# Substitutions in a minibinder against a dienelactone hydrolase domain protein

The target was a dienelactone hydrolase domain-containing protein from Lactobacillaceae.

Target sequence: MAEITANYFFEKCEDNGHPILMLHGTGGNEKDLVPIARLINAKATLIGIRGRLVENGQTRYFNHTASGGFDLESLSSETDWLLEQVDLLAKEHGFDVTKLTVIGYSNGANVAIYSMLEKYVQFRNAILFHPMALKESPKIPRLPENKVWLSHGDRDPIVSADNFEFLVGEINAAGMDYTIFNHQQSHNINRDEMVAAKQWYDEHIL

Starting 77-residue minibinder: MKFKFDDEDLTEEDKEILNALLKFLVPEVKQFLKSGGKFGDDDDLENLTDDEIVDRHAGDEIKKPEFRKEFFRQLRE

Backbone model:
């Protein structure tokens, strides 16, 4: 039988109808995005899940290969584990996975959008801070009910302009309702980005 | 990593938000460099402190009190 094995954070709040799943960046933990999530919806039930892998002393959701690329078998299996843990936590704590908004930064944002494009997922809404494409999706699903906000920095060396453009191309081909925020800095989350994410959430999710 | 913010008007929650905005970047930059990534042509990148990484990639506006006051005013209106 499947069991909850994740290191996770759960806080049931007044707005259990719009729960938020938090997926951290490299080196983070299940509570990292709490301040960001509460800024976006101060009353939302919160769920955070820690990546269970450690690479170079840093927590992650999936491994790199020895050559520095992405380990796609790790990505696929760890995403399956993560999605199973979300389902188990929903049953245990009483939130509706179809109502989740996923908030992810970098590593966590990458897994979130990968899961929407490559796996059967029940959640449709995401705020993705600085995501990148991890691979080409061989078959783009039709996801017309998905609502996704995503950001990119003009000087970001981790997510190149070409990679981000490719990712947006796949999101568009899937038919998602998406909104892009660009800023002129790097791989960081900045003030204008936070303001834009909160406004988008208020207009599209609540 | 933790930045100190001595503003009279900031709650502990405000300070947590400011620190979150600054701190997430550093481990991602370090992982990128360990994977063979580069930030342009500069050979110095391996020697940057955490604070230098933040300054290079996020700028220093968030370190200014007037910017922080305006930031939370806009978010709460």
């Amino acid at each position: 039988m499947a069991e909850i094995t994740a290191n996770y954070f759960f806080e049931k709040c007044e707005d259990n109808g719009h729960p938020i799943l938090m997926l951290h960046g490299t080196g983070g933990n299940e509570k990292d995005l709490v301040p960001i999530a509460r800024l976006i919806n101060a009353k939302a039930t919160l769920i955070g899940i820690r990546g269970r892998l450690v690479e170079n002393g840093q927590t992650r959701y999936f491994n790199h290969t020895a050559s520095g690329g992405f380990d796609l078998e790790s990505l696929s299996s760890e995403t399956d584990w993560l999605l199973e843990q979300v389902d188990l936590l929903a049953k245990e704590h009483g939130f509706d996975v179809t109502k989740l908004t996923v908030i992810g930064y970098s590593n966590g944002a990458n897994v979130a959008i990968y899961s929407m494009l490559e796996k059967y997922v029940q959640f449709r809404n995401a705020i993705l801070f600085h995501p990148m494409a991890l691979k080409e999706s061989p078959k783009i699903p039709r996801l017309p009910e998905n609502k996704v906000w995503l950001s990119h920095g003009d000087r970001d060396p981790i997510v190149s302009a070409d990679n981000f453009e490719f990712l947006v191309g796949e999101i568009n081909a899937a038919g998602m309702d998406y909104t892009i925020f660009n800023h002129q800095q790097s791989h960081n989350i900045n003030r204008d980005e936070m303001v834009a994410a909160k406004q988008w959430y208020d207009e599209h999710i609540l | 990593m933790k930045f100190k913010f001595d503003d009279e008007d900031l709650t502990e929650e405000d300070k947590e938000i400011l620190n979150a905005l600054l701190k997430f970047l550093v481990p991602e930059v370090k992982q990128f460099l360990k994977s063979g990534g580069k930030f342009g042509d500069d050979d110095d990148l391996e020697n940057l402190t955490d604070d230098e990484i933040v300054d290079r990639h996020a700028g220093d506006e968030i370190k200014k009190p007037e910017f922080r006051k305006e930031f939370f005013r806009q978010l709460r209106e």

The site included a helical stretch of the target (Asp32 to Leu39), the region around Thr26, Tyr105 and Ser106, and a patch from Glu55 to His64. Loops bearing Pro157 and Ser186 and a helix bearing Arg191 completed it.

All structures and effects on binding were computed rather than measured. Each variant was compared with the baseline, the best design up to that point, and every substitution was made in the binder.

## F24A

Phe24, in the binder's first helix, rested against the target's Asp32, Leu33, Tyr105 and Ile189. With alanine there, predicted affinity increased, and F24A entered the baseline.

Ala24 touched only Tyr105, but binder Ala20 now met target Pro35 and Ile36, and binder Leu21 also reached Ile36. Hydrogen bonds to target His64 and the Ser186 backbone were lost. Removing the ring may have let the helix settle closer, outweighing those losses.

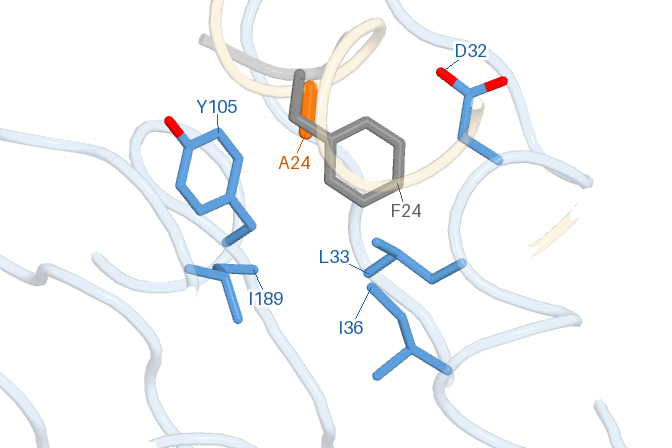
F24A beside target Asp32, Leu33, Ile36, Tyr105 and Ile189, with the old side chain gray, the new one orange and target residues blue. Only one of the repeated predictions is pictured each time, with dashes for its possible hydrogen bonds; the text counts only contacts that most of the models share.

## F39L

Leucine replaced Phe39, a binder loop residue lying against target Pro157. The variant ranked about the same and was not kept. Leu39 still touched the proline, suggesting that this contact did not require an aromatic ring.

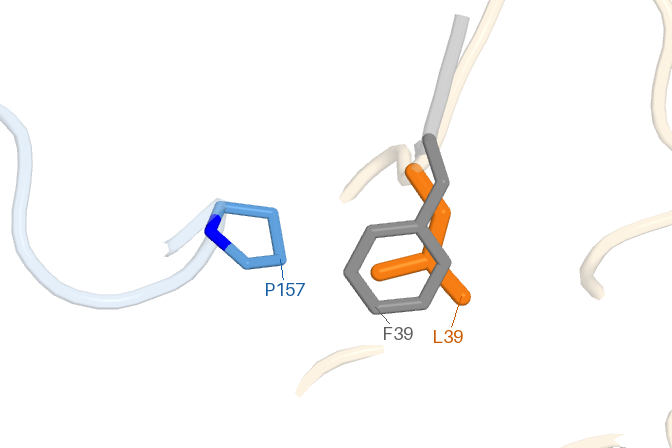
F39L next to target Pro157.

## F32I

In the first helix, Phe32 covered the target's Pro157 and Ile158. Changing it to isoleucine gave a poorer predicted binder. Ile32 retained only Ile158, probably because the shorter, branched side chain could not span both nonpolar residues.

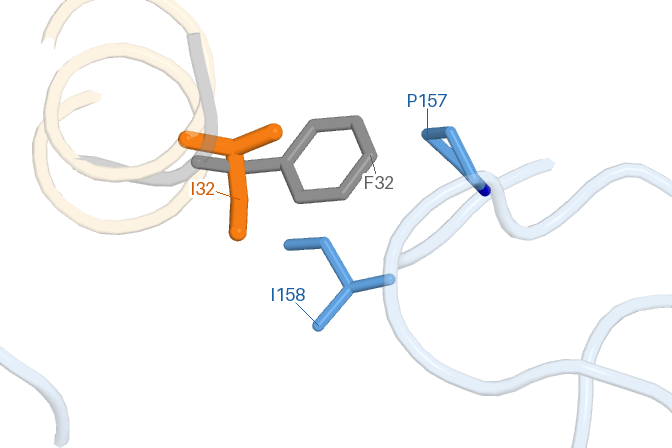
F32I with target Pro157 and Ile158.

## A20H/R56D

This pair altered Ala20, which faced target Pro35 and Ile36, and Arg56, a second-helix residue with no consistent target contact. The variant ranked far worse, and its binding mode could not be modelled reliably. Histidine may have crowded a close approach between helices, although the charge reversal at position 56 could also have contributed.

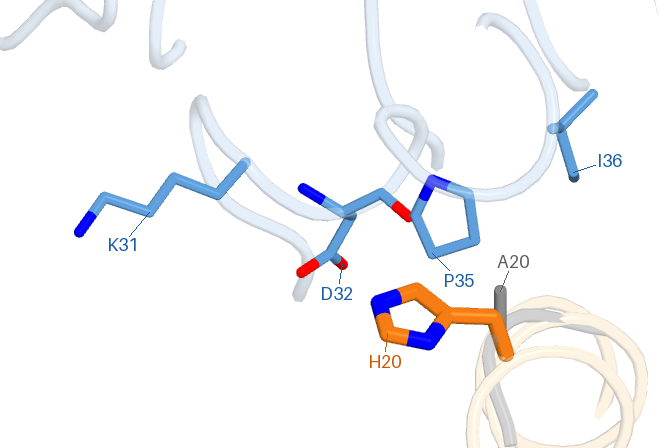
A20H near target Lys31, Asp32, Pro35 and Ile36.

## L25N

Leu25, packed from the first helix against target His187 and Asn188, became asparagine. A large predicted loss followed, with no dependable placement of the binder. Asparagine is polar and a poor helix former, so it may have undermined both the packing and the helix.

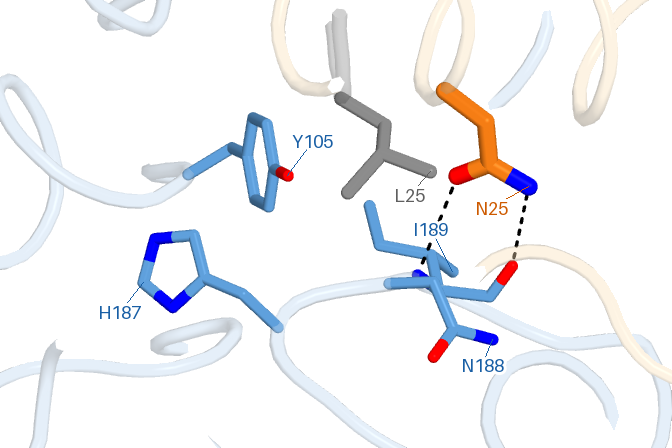
L25N among target Tyr105, His187, Asn188 and Ile189.

## F39I

Isoleucine took the place of Phe39 against target Pro157. Predicted affinity was essentially unchanged, and phenylalanine stayed. The proline contact survived, as it had with leucine, so this loop position appeared to accept several hydrophobic shapes.

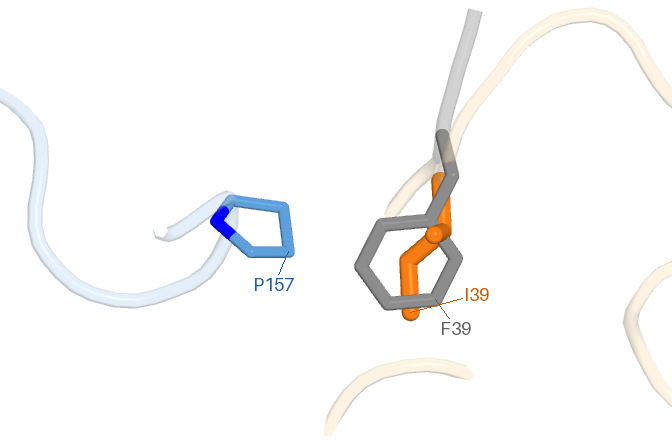
F39I next to target Pro157.

## I17W

Ile17, in the first helix, touched target Leu39 in the baseline. With tryptophan there, the modelled interface deteriorated.

Trp17 reached target Pro35, Ile36, Leu39 and Met194, and binder Gln31 regained a hydrogen bond to target His64. However, binder Ala20 and Leu21 lost Ile36, and binder Leu75 lost Met194. The bulky ring seemingly made its contacts at its neighbours' expense.

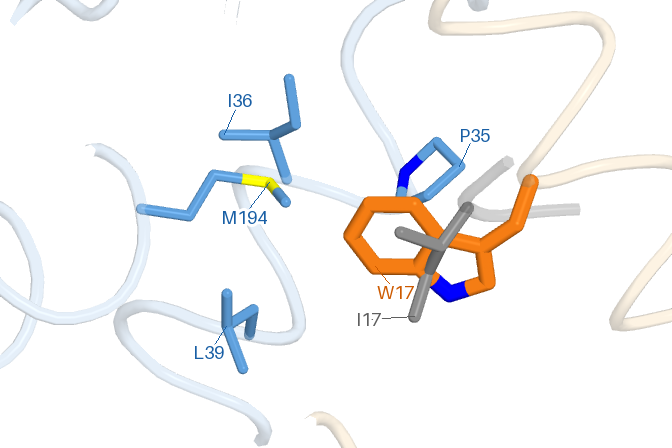
I17W with target Pro35, Ile36, Leu39 and Met194.

## E28I/E61Q

Two binder glutamates were replaced. Glu28, in the first helix, sat among target Gly25, Thr26, Tyr105, Ser106 and His187, hydrogen bonding to Thr26, Ser106 and the backbones of Thr26 and Asn107. Glu61, in a loop, bonded to the backbone of target Arg191.

Predicted affinity decreased sharply, and no credible bound arrangement emerged. Isoleucine's side chain cannot form hydrogen bonds, making loss of the Glu28 network a likely cause, though neither substitution was tested alone.

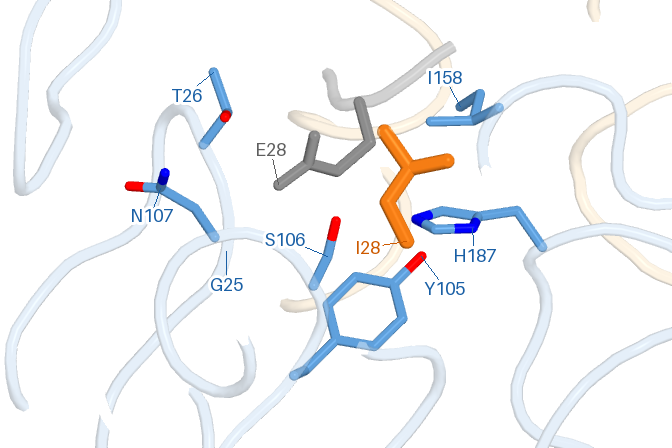
E28I laid onto the earlier design's pose, near target Thr26, Tyr105, Ser106, Asn107 and His187.

## E16F

Glu16, a first-helix residue resting on target Pro35, became phenylalanine. This variant ranked worse. Phe16 gained no new partner, while binder Ala20 lost target Ile36 and binder Glu61 lost its bond to target Arg191. The cost may therefore have come from a small shift in the binder's seating.

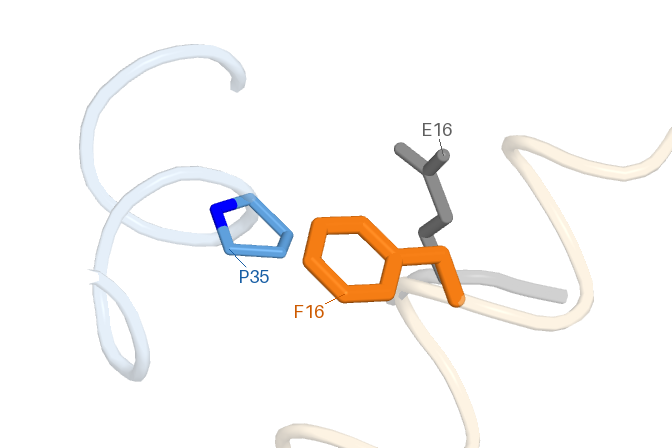
E16F beside target Pro35.

## E16W/P27L

Tryptophan replaced Glu16 beside target Pro35, and leucine replaced first-helix Pro27, which only grazed target Thr26, Gly27 and Gln58. The ranking hardly moved, so neither was retained.

Trp16 spread over target Lys31, Val34 and Pro35, Leu27 met Thr26 and Gly27, and binder Gln31 touched target His64. Binder Ala20, however, lost Pro35 and Ile36, which perhaps cancelled the added packing.

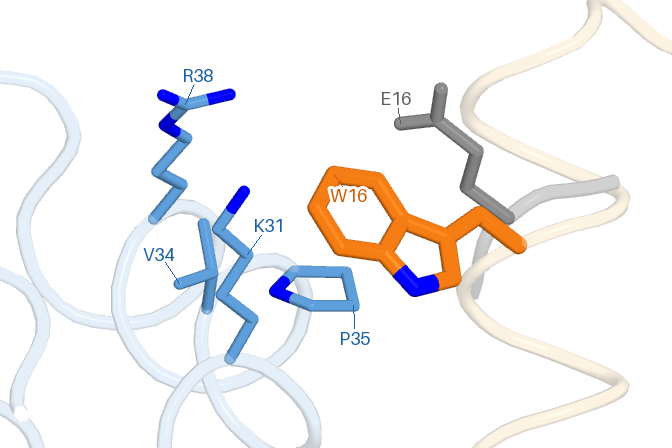
E16W with target Lys31, Val34, Pro35 and Arg38.

## Q31F

Gln31, in the first helix, contacted only target Thr26 in the baseline. Phenylalanine brought a predicted gain and was carried forward with F24A.

Phe31 kept Thr26 and added the target's Glu55, Asn56, Gln58, Arg60 and His64. Polar side chains still offer methylene groups and flat faces for packing, which probably explains why a ring suited this patch.

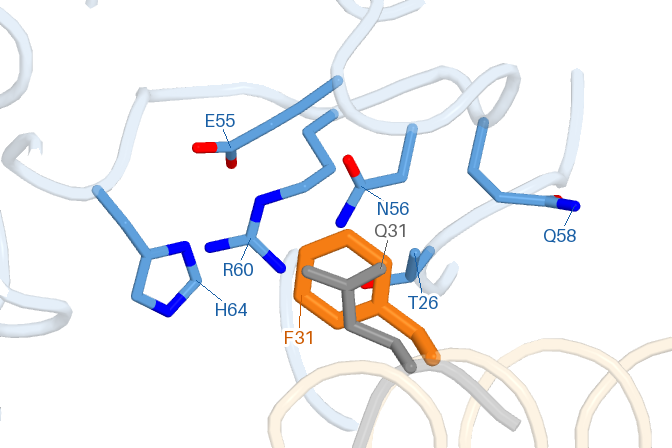
Q31F among target Thr26, Glu55, Asn56, Gln58, Arg60 and His64.

## K38L

Lys38, a binder loop residue that just brushed target Pro157, became leucine. The variant ranked level with the baseline and was set aside. Binder Ile17 and Leu75 picked up target Pro35 and Val195, respectively, but Leu38 remained at the fringe, presumably too distant to matter.

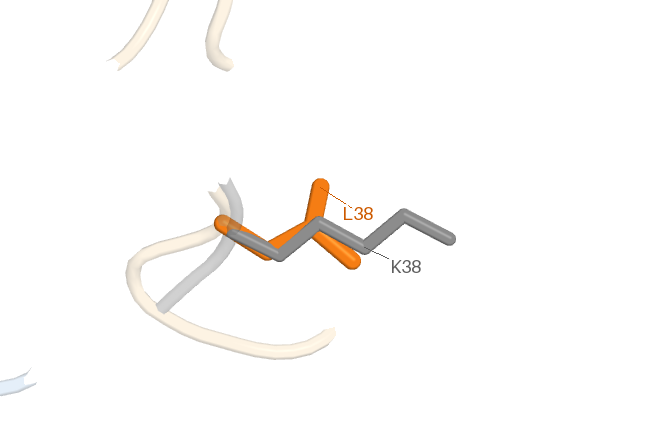
K38L, with no target residue close enough to be drawn.

## P27S/H57M

Serine replaced Pro27, in glancing contact with target Thr26, Gly27 and Gln58. Methionine replaced second-helix His57, which touched and hydrogen bonded to target Ser186. The modelled interface improved, and both joined the baseline.

The Ser27 backbone bonded to target Gln58. Met57 lay against target Pro157 and Ser186, bonding to the latter through its backbone. Binder Ala58 engaged target Gln185 and Asn188, and binder Ile17 reached Pro35. Removing proline may have relaxed the helix while methionine added nonpolar packing, but their contributions could not be separated.

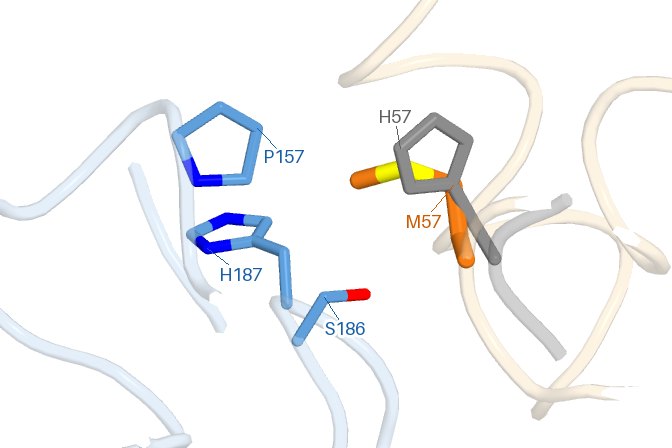
H57M with target Pro157, Ser186 and His187.

## S27D/F71I

This variant changed Ser27, whose backbone bonded to target Gln58, and third-helix Phe71, which leaned on target Arg191. It was a poorer predicted binder. Both contacts persisted, so they did not explain the decline, and either substitution could have caused it.

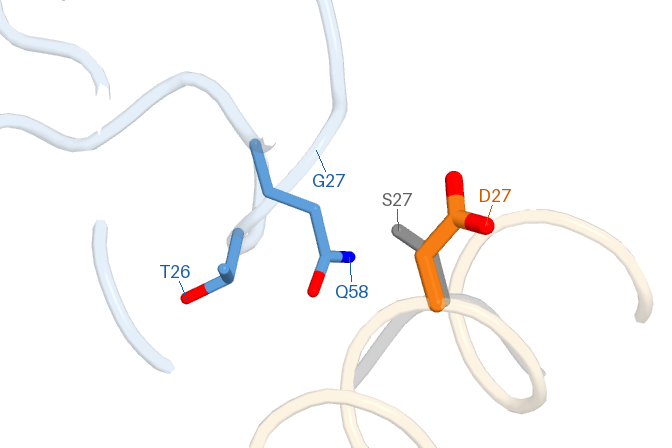
S27D near target Thr26, Gly27 and Gln58.

## F31L

Leucine replaced Phe31, which spanned target Thr26 and the patch from Glu55 to His64. Predicted affinity decreased. Leu31 held only Thr26 and Arg60, while binder Ser27 lost its bond to target Gln58 and binder Ala20 lost target Pro35. Since glutamine also ranked below phenylalanine, the ring's breadth probably mattered beyond hydrophobicity alone.

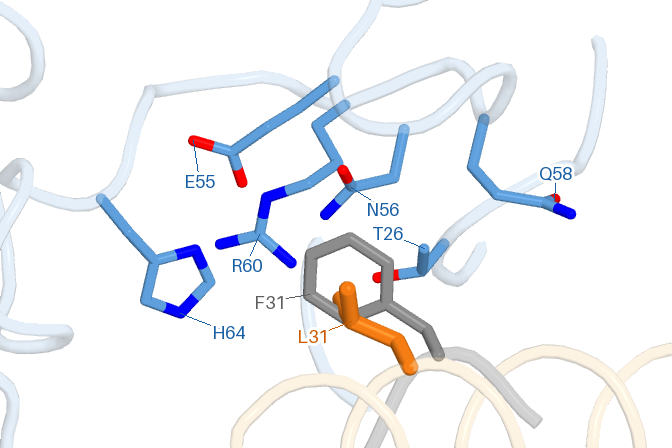
F31L among target Thr26, Glu55, Asn56, Gln58, Arg60 and His64.

## The final design and what the predictions favored

The best design carried F24A/P27S/Q31F/H57M. It ranked far better than the start, and its interface was predicted with confidence.

Final sequence: MKFKFDDEDLTEEDKEILNALLKALVSEVKFFLKSGGKFGDDDDLENLTDDEIVDRMAGDEIKKPEFRKEFFRQLRE

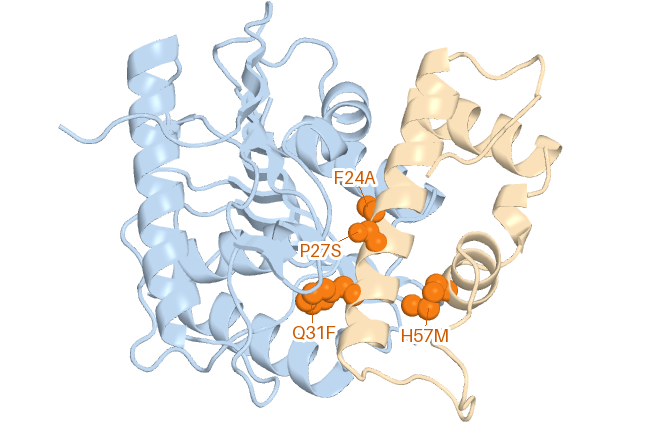
The final complex, with the target pale blue, the binder pale orange and side chains that differ from the start as orange spheres.

The binder's first helix carried most of the interface. Predictions favored small residues at position 24 and probably 20, leucine at 25 against target His187 and Asn188, and probably glutamate at 28 for hydrogen bonds around target Thr26 and Ser106. They preferred phenylalanine at 31 for the polar patch and at 32 over target Pro157 and Ile158. Binder Ser27 and Met57 were favored as a pair, while position 39 accepted each hydrophobic residue tried.

The predictions argued against tryptophan at 17, phenylalanine at 16, asparagine at 25 and smaller aliphatic residues at 31 or 32, as well as the pairs A20H/R56D, E28I/E61Q and S27D/F71I. Added bulk appeared most useful where it reached new target surface without displacing neighbouring contacts.